Minibinder replacements against a DUF3052 domain-containing protein

The site on this DUF3052 domain-containing protein offers a binder little hydrophobic surface to bury. Its strands are rich in serine and other polar residues, and the neighbouring loop carries charges of both signs. A binder has to compete with water for these groups while making use of a few nonpolar footholds, among them an isoleucine and a proline.

Target sequence: MSATAGQAQDERGLADRLGLKPGQVVQEIGWDEDADEQLRDSIEALTGSELVDEDYDDVVDVVLMWWRDGDGDLFDALSDAMAVLTDGGQIWLLTPKAGRAGHVEPSDIGEDATTAGLSQTSSISAAGDWSGTRLVAPKARR

The starting minibinder has 63 residues, with an acidic N-terminal loop followed by two helices.

Starting sequence: DDDFFYDDPDDAYDFLQDQIQDFINALKNGGGLSEETIIGYIKDLKYYAKQFEKLLEKKLEEQ

Computed backbone of the complex, before any changes:
Amino acid sequence: MSATAGQAQDERGLADRLGLKPGQVVQEIGWDEDADEQLRDSIEALTGSELVDEDYDDVVDVVLMWWRDGDGDLFDALSDAMAVLTDGGQIWLLTPKAGRAGHVEPSDIGEDATTAGLSQTSSISAAGDWSGTRLVAPKARR
Amino acid sequence: DDDFFYDDPDDAYDFLQDQIQDFINALKNGGGLSEETIIGYIKDLKYYAKQFEKLLEKKLEEQ
């Protein structure tokens, strides 16, 4: 029975905001039980492959990083993520929204990203409890 | 080549609208938000609004 429209066709909104494409390899860092399973499923559906974990031993197109205040040094984590990205790759940094445990202030993300040599290019509401910040490594100018 | 938060003001508007709606929903459904939580929402909204303002300034300079 279903409603006339939309029931089978509405699953793609979460990952579409991340700008991911079929065939991309996405490495997941910082997974824990608070991770949003719908977002993870949406990403895998869009790319066509399962997320790879921190043991993956090759370059990736995207690092999907779940990060909470208290997880350590964000600058170090971002630097490590940059080391595994292909040219033109991106980091999606997922942080708890306001009011949630582990909330990370967006200005602190910007400061640490800049210090790591990354540029912020977008922010989204990635999931109900998670904001997403897209970070890219700038190429040398020219 | 250093990008700001958004390539397109419409995307920034949609994101800010999502953040405002999250705050409204928390007020309606969460029962009694702590002062700390309310302050956190407000700080986040202010930060994102400034990023939207920067994007608009960049777009006007390109015209």
């Amino acid at each position: 029975m279903s409603a006339t429209a939309g029931q089978a066709q509405d699953e793609r909104g979460l990952a579409d905001r991340l700008g991911l494409k079929p065939g991309q390899v996405v490495q997941e860092i910082g997974w824990d039980e608070d991770a949003d399973e719908q977002l993870r499923d949406s990403i895998e559906a869009l790319t066509g492959s399962e997320l790879v974990d921190e043991d993956y031993d090759d370059v990736v197109d995207v690092v999907l990083m779940w990060w909470r205040d208290g997880d350590g040094d964000l600058f170090d984590a971002l630097s490590d993520a940059m080391a595994v990205l292909t040219d033109g790759g991106q980091i999606w940094l997922l942080t708890p929204k306001a009011g949630r445990a582990g909330h990370v202030e967006p200005s602190d993300i910007g400061e640490d990203a800049t210090t790591a040599g990354l540029s912020q290019t977008s922010s989204i509401s990635a999931a109900g409890d998670w904001s997403g910040t897209r970070l890219v490594a700038p190429k040398a100018r020219r | 080549d250093d990008d700001f938060f958004y390539d397109d003001p419409d995307d920034a508007y949609d994101f800010l609208q999502d953040q405002i709606q999250d705050f409204i929903n928390a007020l309606k459904n969460g029962g009694g938000l702590s002062e700390e939580t309310i302050i956190g929402y407000i700080k986040d909204l202010k930060y994102y609004a400034k990023q939207f303002e920067k994007l608009l300034e960049k777009k006007l300079e390109e015209q």

All structures and changes in binding described here come from computation, not from measurement. Each mutant is made from, and compared with, the working design, meaning the best design up to that point. Replacements are always in the binder.

1. With p.Thr37Asp/p.Gly40Ala, predicted affinity increases. Both positions lie in helix 2, facing the target's loop. Asp37 rests against target Gly99 as the threonine does, while Ala40 keeps the glycine's glancing contact with target Ala98 and also brushes His103. Alanine may steady the helix, and an acid may suit a loop bearing lysine and arginine, but the two effects cannot be separated. Both replacements enter the working design.

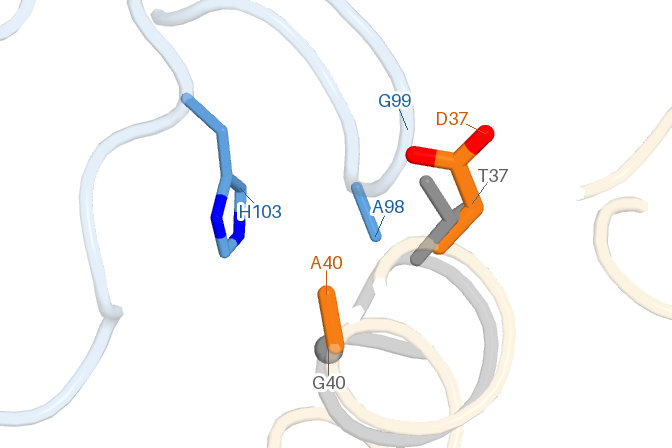
The p.Thr37Asp/p.Gly40Ala replacements, with old side chains in gray, new ones in orange, and target Ala98, Gly99 and His103 in blue. Here and below, any dashes link polar atoms that lie close in one sampled model; a bond that most other predictions lack is treated as absent in the text.

2. The mutant p.Gln17Met/p.Leu60Lys leaves predicted affinity about the same. Neither position 17 in helix 1 nor position 60 in helix 2 engages the target, before or after. Elsewhere, binder Asp18 gains a hydrogen bond and packing with target Ser125, and binder Lys43 settles against target Glu105, without evident benefit. The working design stays as it is.

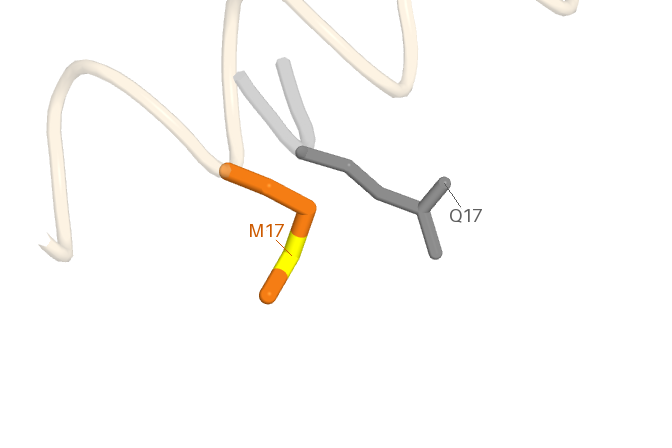
The p.Gln17Met replacement, with no target residue near enough to draw.

3. For p.Asp37Glu/p.Ala40Met, predicted affinity is essentially unchanged. In helix 2, methionine makes fuller contact with target Ala98 and His103 than alanine does, but Glu37 gives up the aspartate's contact with target Gly99. Binder Asp18 also comes to lie against target Ser125. Gain and loss may cancel, or neither may matter much. The mutant is set aside.

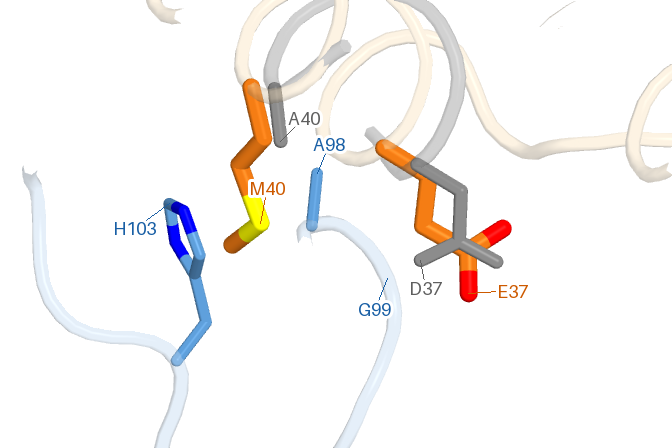
The p.Asp37Glu/p.Ala40Met replacements beside target Ala98, Gly99 and His103.

4. Introducing p.Tyr6Leu/p.Asp44Glu decreases predicted affinity. In the working design, Tyr6 of the N-terminal loop grazes target Thr121, and Asp44 of helix 2 hydrogen-bonds to target His103 while lying against Pro106. The mutant cannot be placed reliably on the target, so its contacts are unknown. Glutamate's extra methylene may push the carboxylate out of position, or the loop may need its aromatic ring. Tyr6 and Asp44 stay.

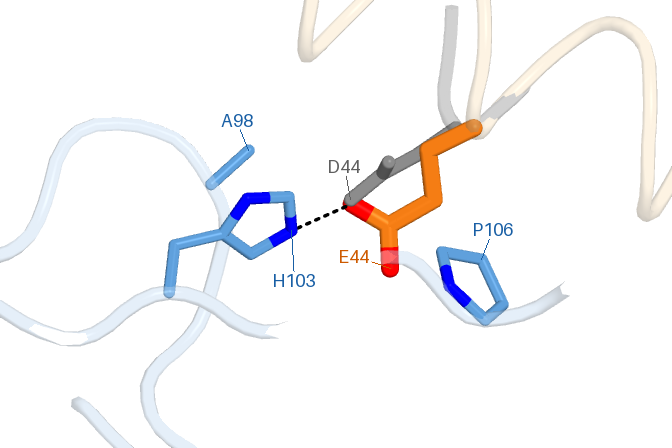
The p.Asp44Glu replacement with target Ala98, His103 and Pro106.

5. The pair p.Phe5Asn/p.Asp7Glu increases predicted affinity. Neither old loop residue holds a lasting contact in the working design. In the mutant the binder shifts on the target, Asn5 forms a main-chain hydrogen bond with the backbone of target Gln120, and Glu7 lightly meets target Thr121. Binder Phe4 now lies against target Gln120, binder Tyr6 hydrogen-bonds to target Ser123, and binder Phe15 reaches target Ser131. The benefit plausibly comes from a better fit along the strands as a whole, since a backbone bond needs no particular side chain. Both replacements are carried forward.

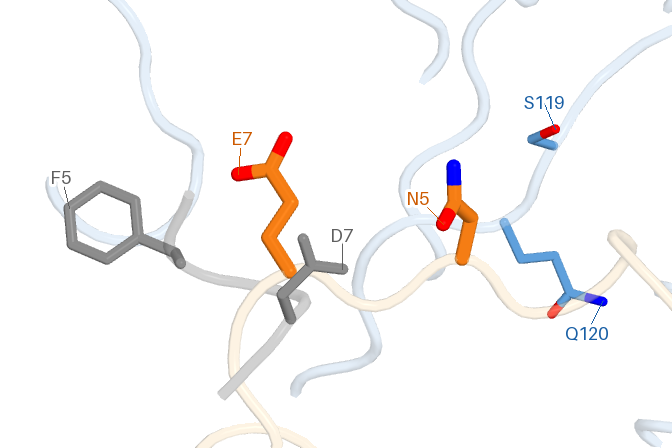
The p.Phe5Asn/p.Asp7Glu replacements near target Ser119 and Gln120, with the old binder overlaid on the new placement.

6. With p.Asp2Ala/p.Asp22Gln/p.Tyr48Phe, predicted affinity decreases sharply. Asp22 in helix 1 forms a salt bridge with target Arg100, whereas neutral Gln22 only skims target Lys97 and Ser125. Phe48 in helix 2 keeps the tyrosine's contact with target Pro106 and adds Ser123, and loop position 2 stays out of contact. The binder moves, separating its Phe4, Phe15 and Asp18 from target Gln120, Ser131 and Ser125, respectively. Loss of the charge pair is the likeliest cause, though it is not tested alone. None of the replacements is kept.

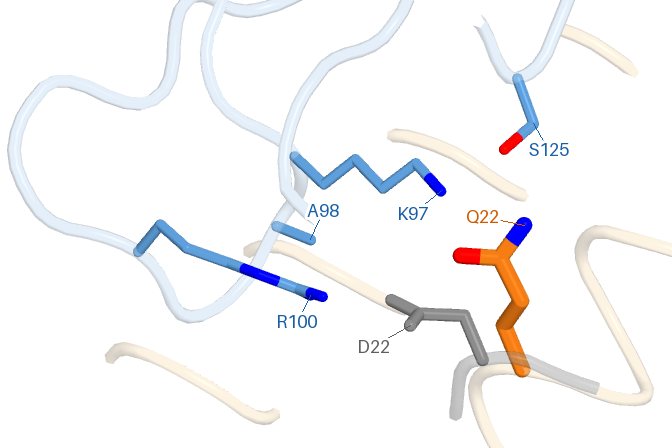
The p.Asp22Gln replacement among target Lys97, Ala98, Arg100 and Ser125.

7. The combination p.Asp11Glu/p.Gln17Met makes little difference to predicted affinity. In helix 1, Asp11 only just reaches target Ser122 and Ser123, while the longer glutamate hydrogen-bonds to Ser122 and lies against Ile124. Position 17 again has no stable partner. The new bond may do little more than repay the cost of displacing water. The working design is unchanged.

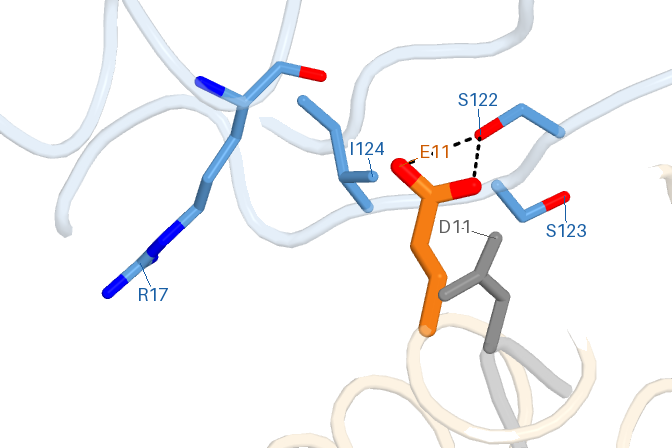
The p.Asp11Glu replacement with target Arg17, Ser122, Ser123 and Ile124.

8. For p.Phe4Ser/p.Asp11Glu/p.Ala12Leu, predicted affinity increases greatly. Ser4 gives up the phenylalanine's contact with target Gln120, Glu11 again engages target Ser122 and Ile124, and position 12 in helix 1 stays off the target. In the binder's loop, Asn5 trades its backbone bond with target Gln120 for packing against Ser119, and Tyr6 gains contact with target Gln120. Because Glu11 makes the same contacts in mutant 7 without a gain, it is unlikely to be the whole explanation. Serine may let the loop settle differently, and leucine may support the binder's fold. All three replacements join the working design.

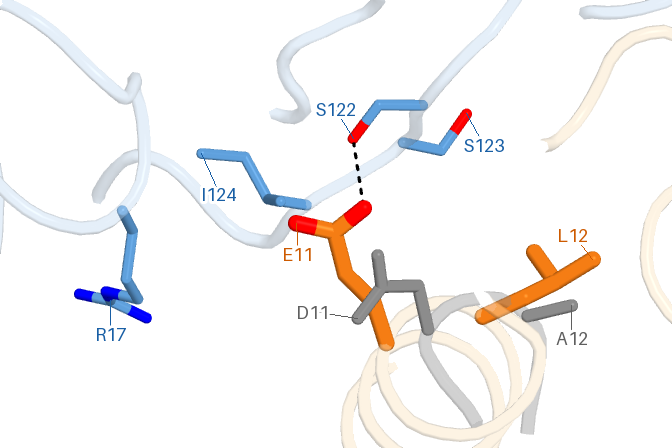
The p.Asp11Glu/p.Ala12Leu replacements with target Arg17, Ser122, Ser123 and Ile124.

9. After p.Leu16Ile/p.Glu35Leu/p.Lys59Leu, predicted affinity holds about level. Position 16 in helix 1 and positions 35 and 59 in helix 2 make no lasting target contact in either form. Exchanging two charges for leucines therefore adds hydrophobic surface without adding interface. The mutant is not taken up.

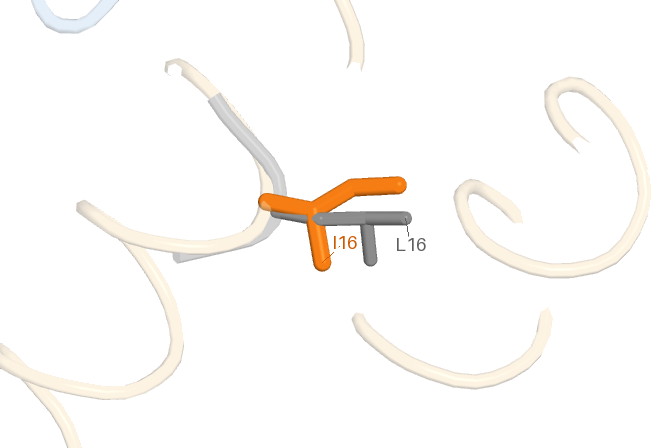
The p.Leu16Ile replacement, with no target residue within drawing range.

10. The mutant p.Gln21Lys/p.Lys46Ile shows no appreciable change in predicted affinity. It adds a positive charge to helix 1 and removes one from helix 2, but neither the old nor the new side chains have a consistent partner on the target. Neither replacement is retained.

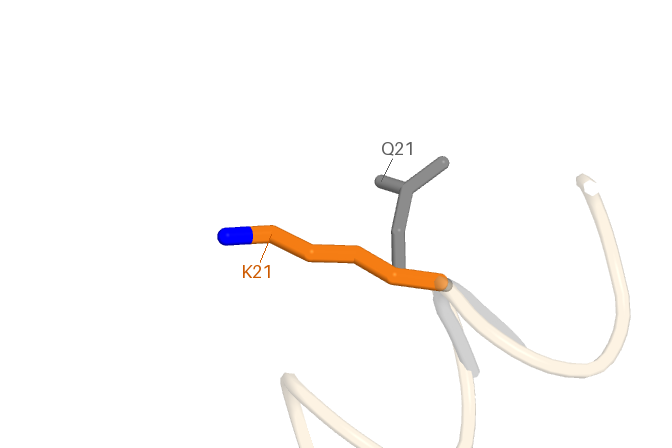
The p.Gln21Lys replacement, too far from the target for any of its residues to appear.

11. With p.Phe15Ile/p.Tyr41Ile/p.Asp44Glu comes a large decrease in predicted affinity. In the working design, Phe15 of helix 1 spans target Ser123, Ile124, Ser125 and Ser131. From helix 2, Tyr41 rests on target Ala98 and hydrogen-bonds to its backbone and to Arg100, while Asp44 engages target His103 and Pro106. No dependable bound arrangement emerges for the mutant. Isoleucine has neither a broad ring face nor a hydroxyl, so both aromatic losses could be costly. Glu44 also appears in mutant 4, which makes it suspect without isolating it. The working design keeps its own residues.

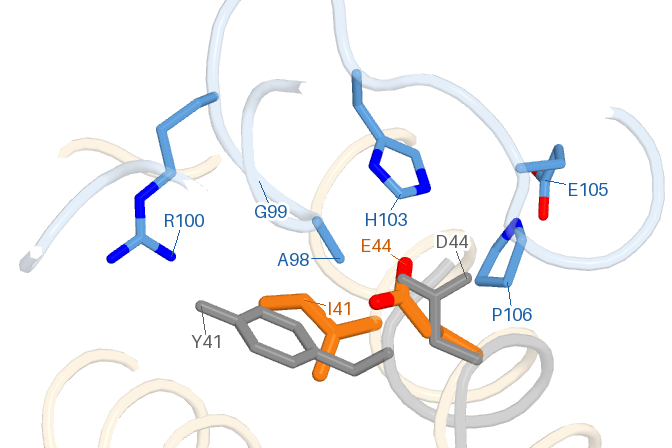
The p.Tyr41Ile/p.Asp44Glu replacements facing target Ala98, Gly99, Arg100, His103, Glu105 and Pro106.

12. On making p.Asp3Tyr/p.Ser34Thr/p.Glu61Arg, predicted affinity remains much as it was. Tyr3 reaches target Thr114, which the aspartate does not, while loop position 34 and helix 2 position 61 stay unengaged. Binder Asn5 regains its backbone bond with target Gln120 but leaves Ser119, and binder Glu7 loses its backbone bond and packing with target Thr121. The loop seems to exchange one hold for another of similar worth. The mutant is dropped.

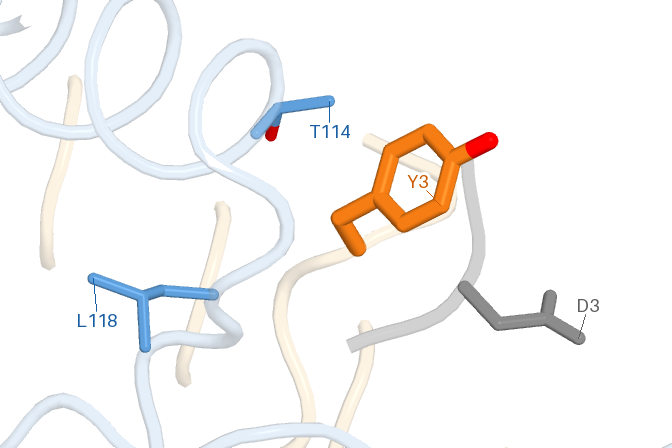
The p.Asp3Tyr replacement near target Thr114 and Leu118, with the old binder superposed on the new placement.

13. The set p.Asp2Asn/p.Asp8Asn/p.Gln51Glu has no clear effect on predicted affinity. Two loop acids become amides, and an amide in helix 2 becomes an acid. None holds on to the target before or after, which suggests that charge matters little at these positions. The working design stands.

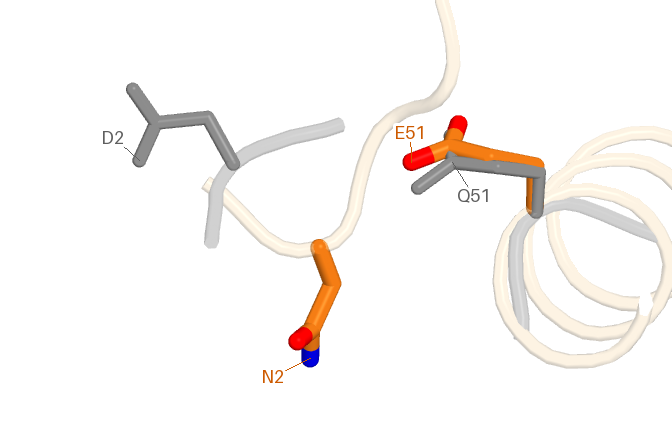
The p.Asp2Asn/p.Gln51Glu replacements, with the old binder overlaid on the new placement and no target residue close enough to show.

14. For p.Gly31Pro/p.Lys54Leu, predicted affinity is about equal to that of the working design. Proline would restrict the loop between the helices, and leucine removes a charge from helix 2, but neither position takes part in the interface in either design. Neither replacement goes forward.

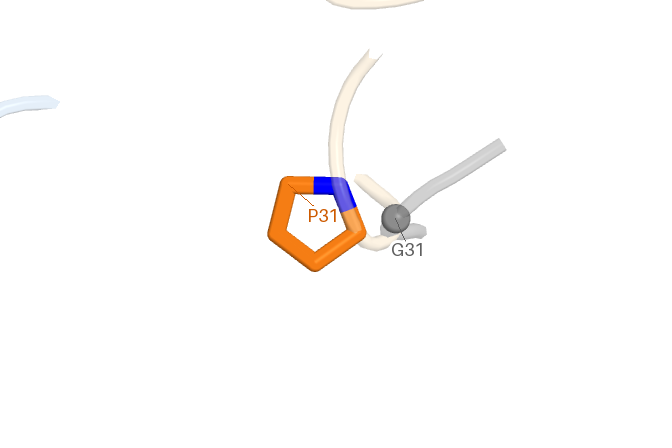
The p.Gly31Pro replacement, with no target residue nearby to draw.

15. Combining p.Leu16Ile/p.Gln51Glu leaves predicted affinity roughly where it is. These helix positions remain out of contact with the target, as in mutants 9 and 13. Binder Asp44 loses its packing against target His103, apparently at little cost. The working design is retained.

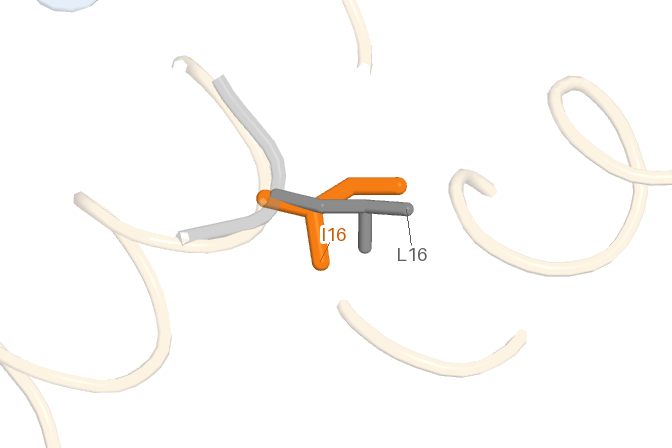
The p.Leu16Ile replacement, shown without target residues because none is close enough.

16. With p.Asp3Tyr/p.Gln19Ile, predicted affinity is again about unchanged. Unlike the aspartate, Tyr3 lies against target Thr114 and Ser119 and makes a backbone hydrogen bond to Thr114. In helix 1, Ile19 loses the glutamine's faint contacts with target Lys97 and Ser131. As in mutant 12, binder Asn5 moves from target Ser119 to Gln120, and binder Glu7 lets go of target Thr121, so the tyrosine's gains may be offset further along the loop. The mutant is not adopted.

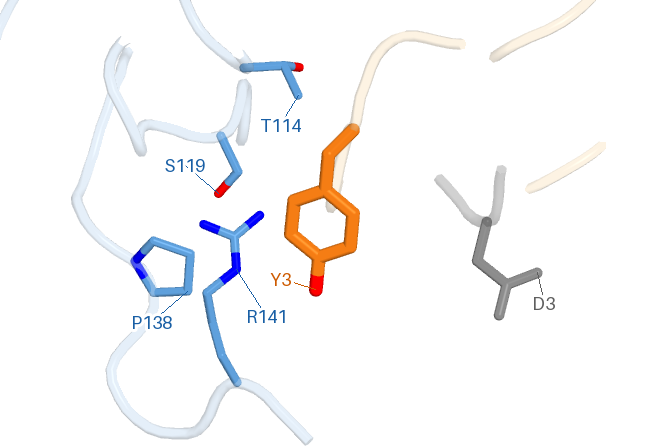
The p.Asp3Tyr replacement with target Thr114, Ser119, Pro138 and Arg141, the old binder laid over the new placement.

The best design overall is mutant 8, which carries p.Phe4Ser/p.Phe5Asn/p.Asp7Glu/p.Asp11Glu/p.Ala12Leu/p.Thr37Asp/p.Gly40Ala relative to the start. Its predicted affinity is far higher than that of the starting design, and its interface is modelled with confidence.

Final sequence: DDDSNYEDPDELYDFLQDQIQDFINALKNGGGLSEEDIIAYIKDLKYYAKQFEKLLEKKLEEQ

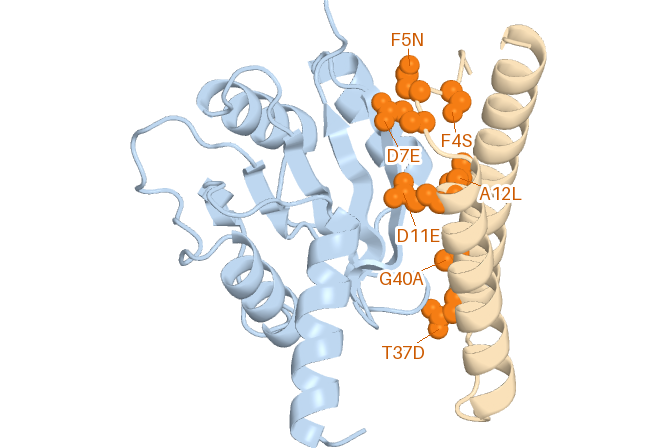
The whole final complex, with the target in pale blue, the binder in pale orange, and side chains that differ from the start as orange spheres.

Along the target's strands, the predictions favor aromatic rings surrounded by polar residues. Binder Tyr6 covers target Gln120 through Ser123, and binder Phe15 continues across Ser123 to Ser125 and Ser131. Around them, binder Asn5 meets target Ser119, Glu7 pairs its backbone with target Thr121, Glu11 reaches target Ser122 and Ile124, and Asp18 lies against target Ser125. Polar residues at binder positions 4 and 5 and leucine at 12 belong to the favored combinations, although their separate contributions are unknown.

At the target's loop and the adjoining helix, the predictions favor matched charges and tyrosines. Binder Asp22 pairs with target Arg100, Lys43 with target Glu105, and the short acid Asp44 hydrogen-bonds to target His103. Binder Tyr41 offers a ring and hydrogen bonding to target Ala98 and Arg100, while Tyr47 and Tyr48 cover target Pro106. Binder Asp37 and Ala40 suit the edge of this patch, and lengthening both brings no predicted gain.

The changes to avoid, each seen only alongside others, are neutralizing binder Asp22, lengthening Asp44, and putting branched aliphatic side chains in place of Tyr6, Phe15 or Tyr41. Mutants confined to positions away from the interface leave predicted affinity about the same, and an added contact is best judged together with what the rest of the binder gives up.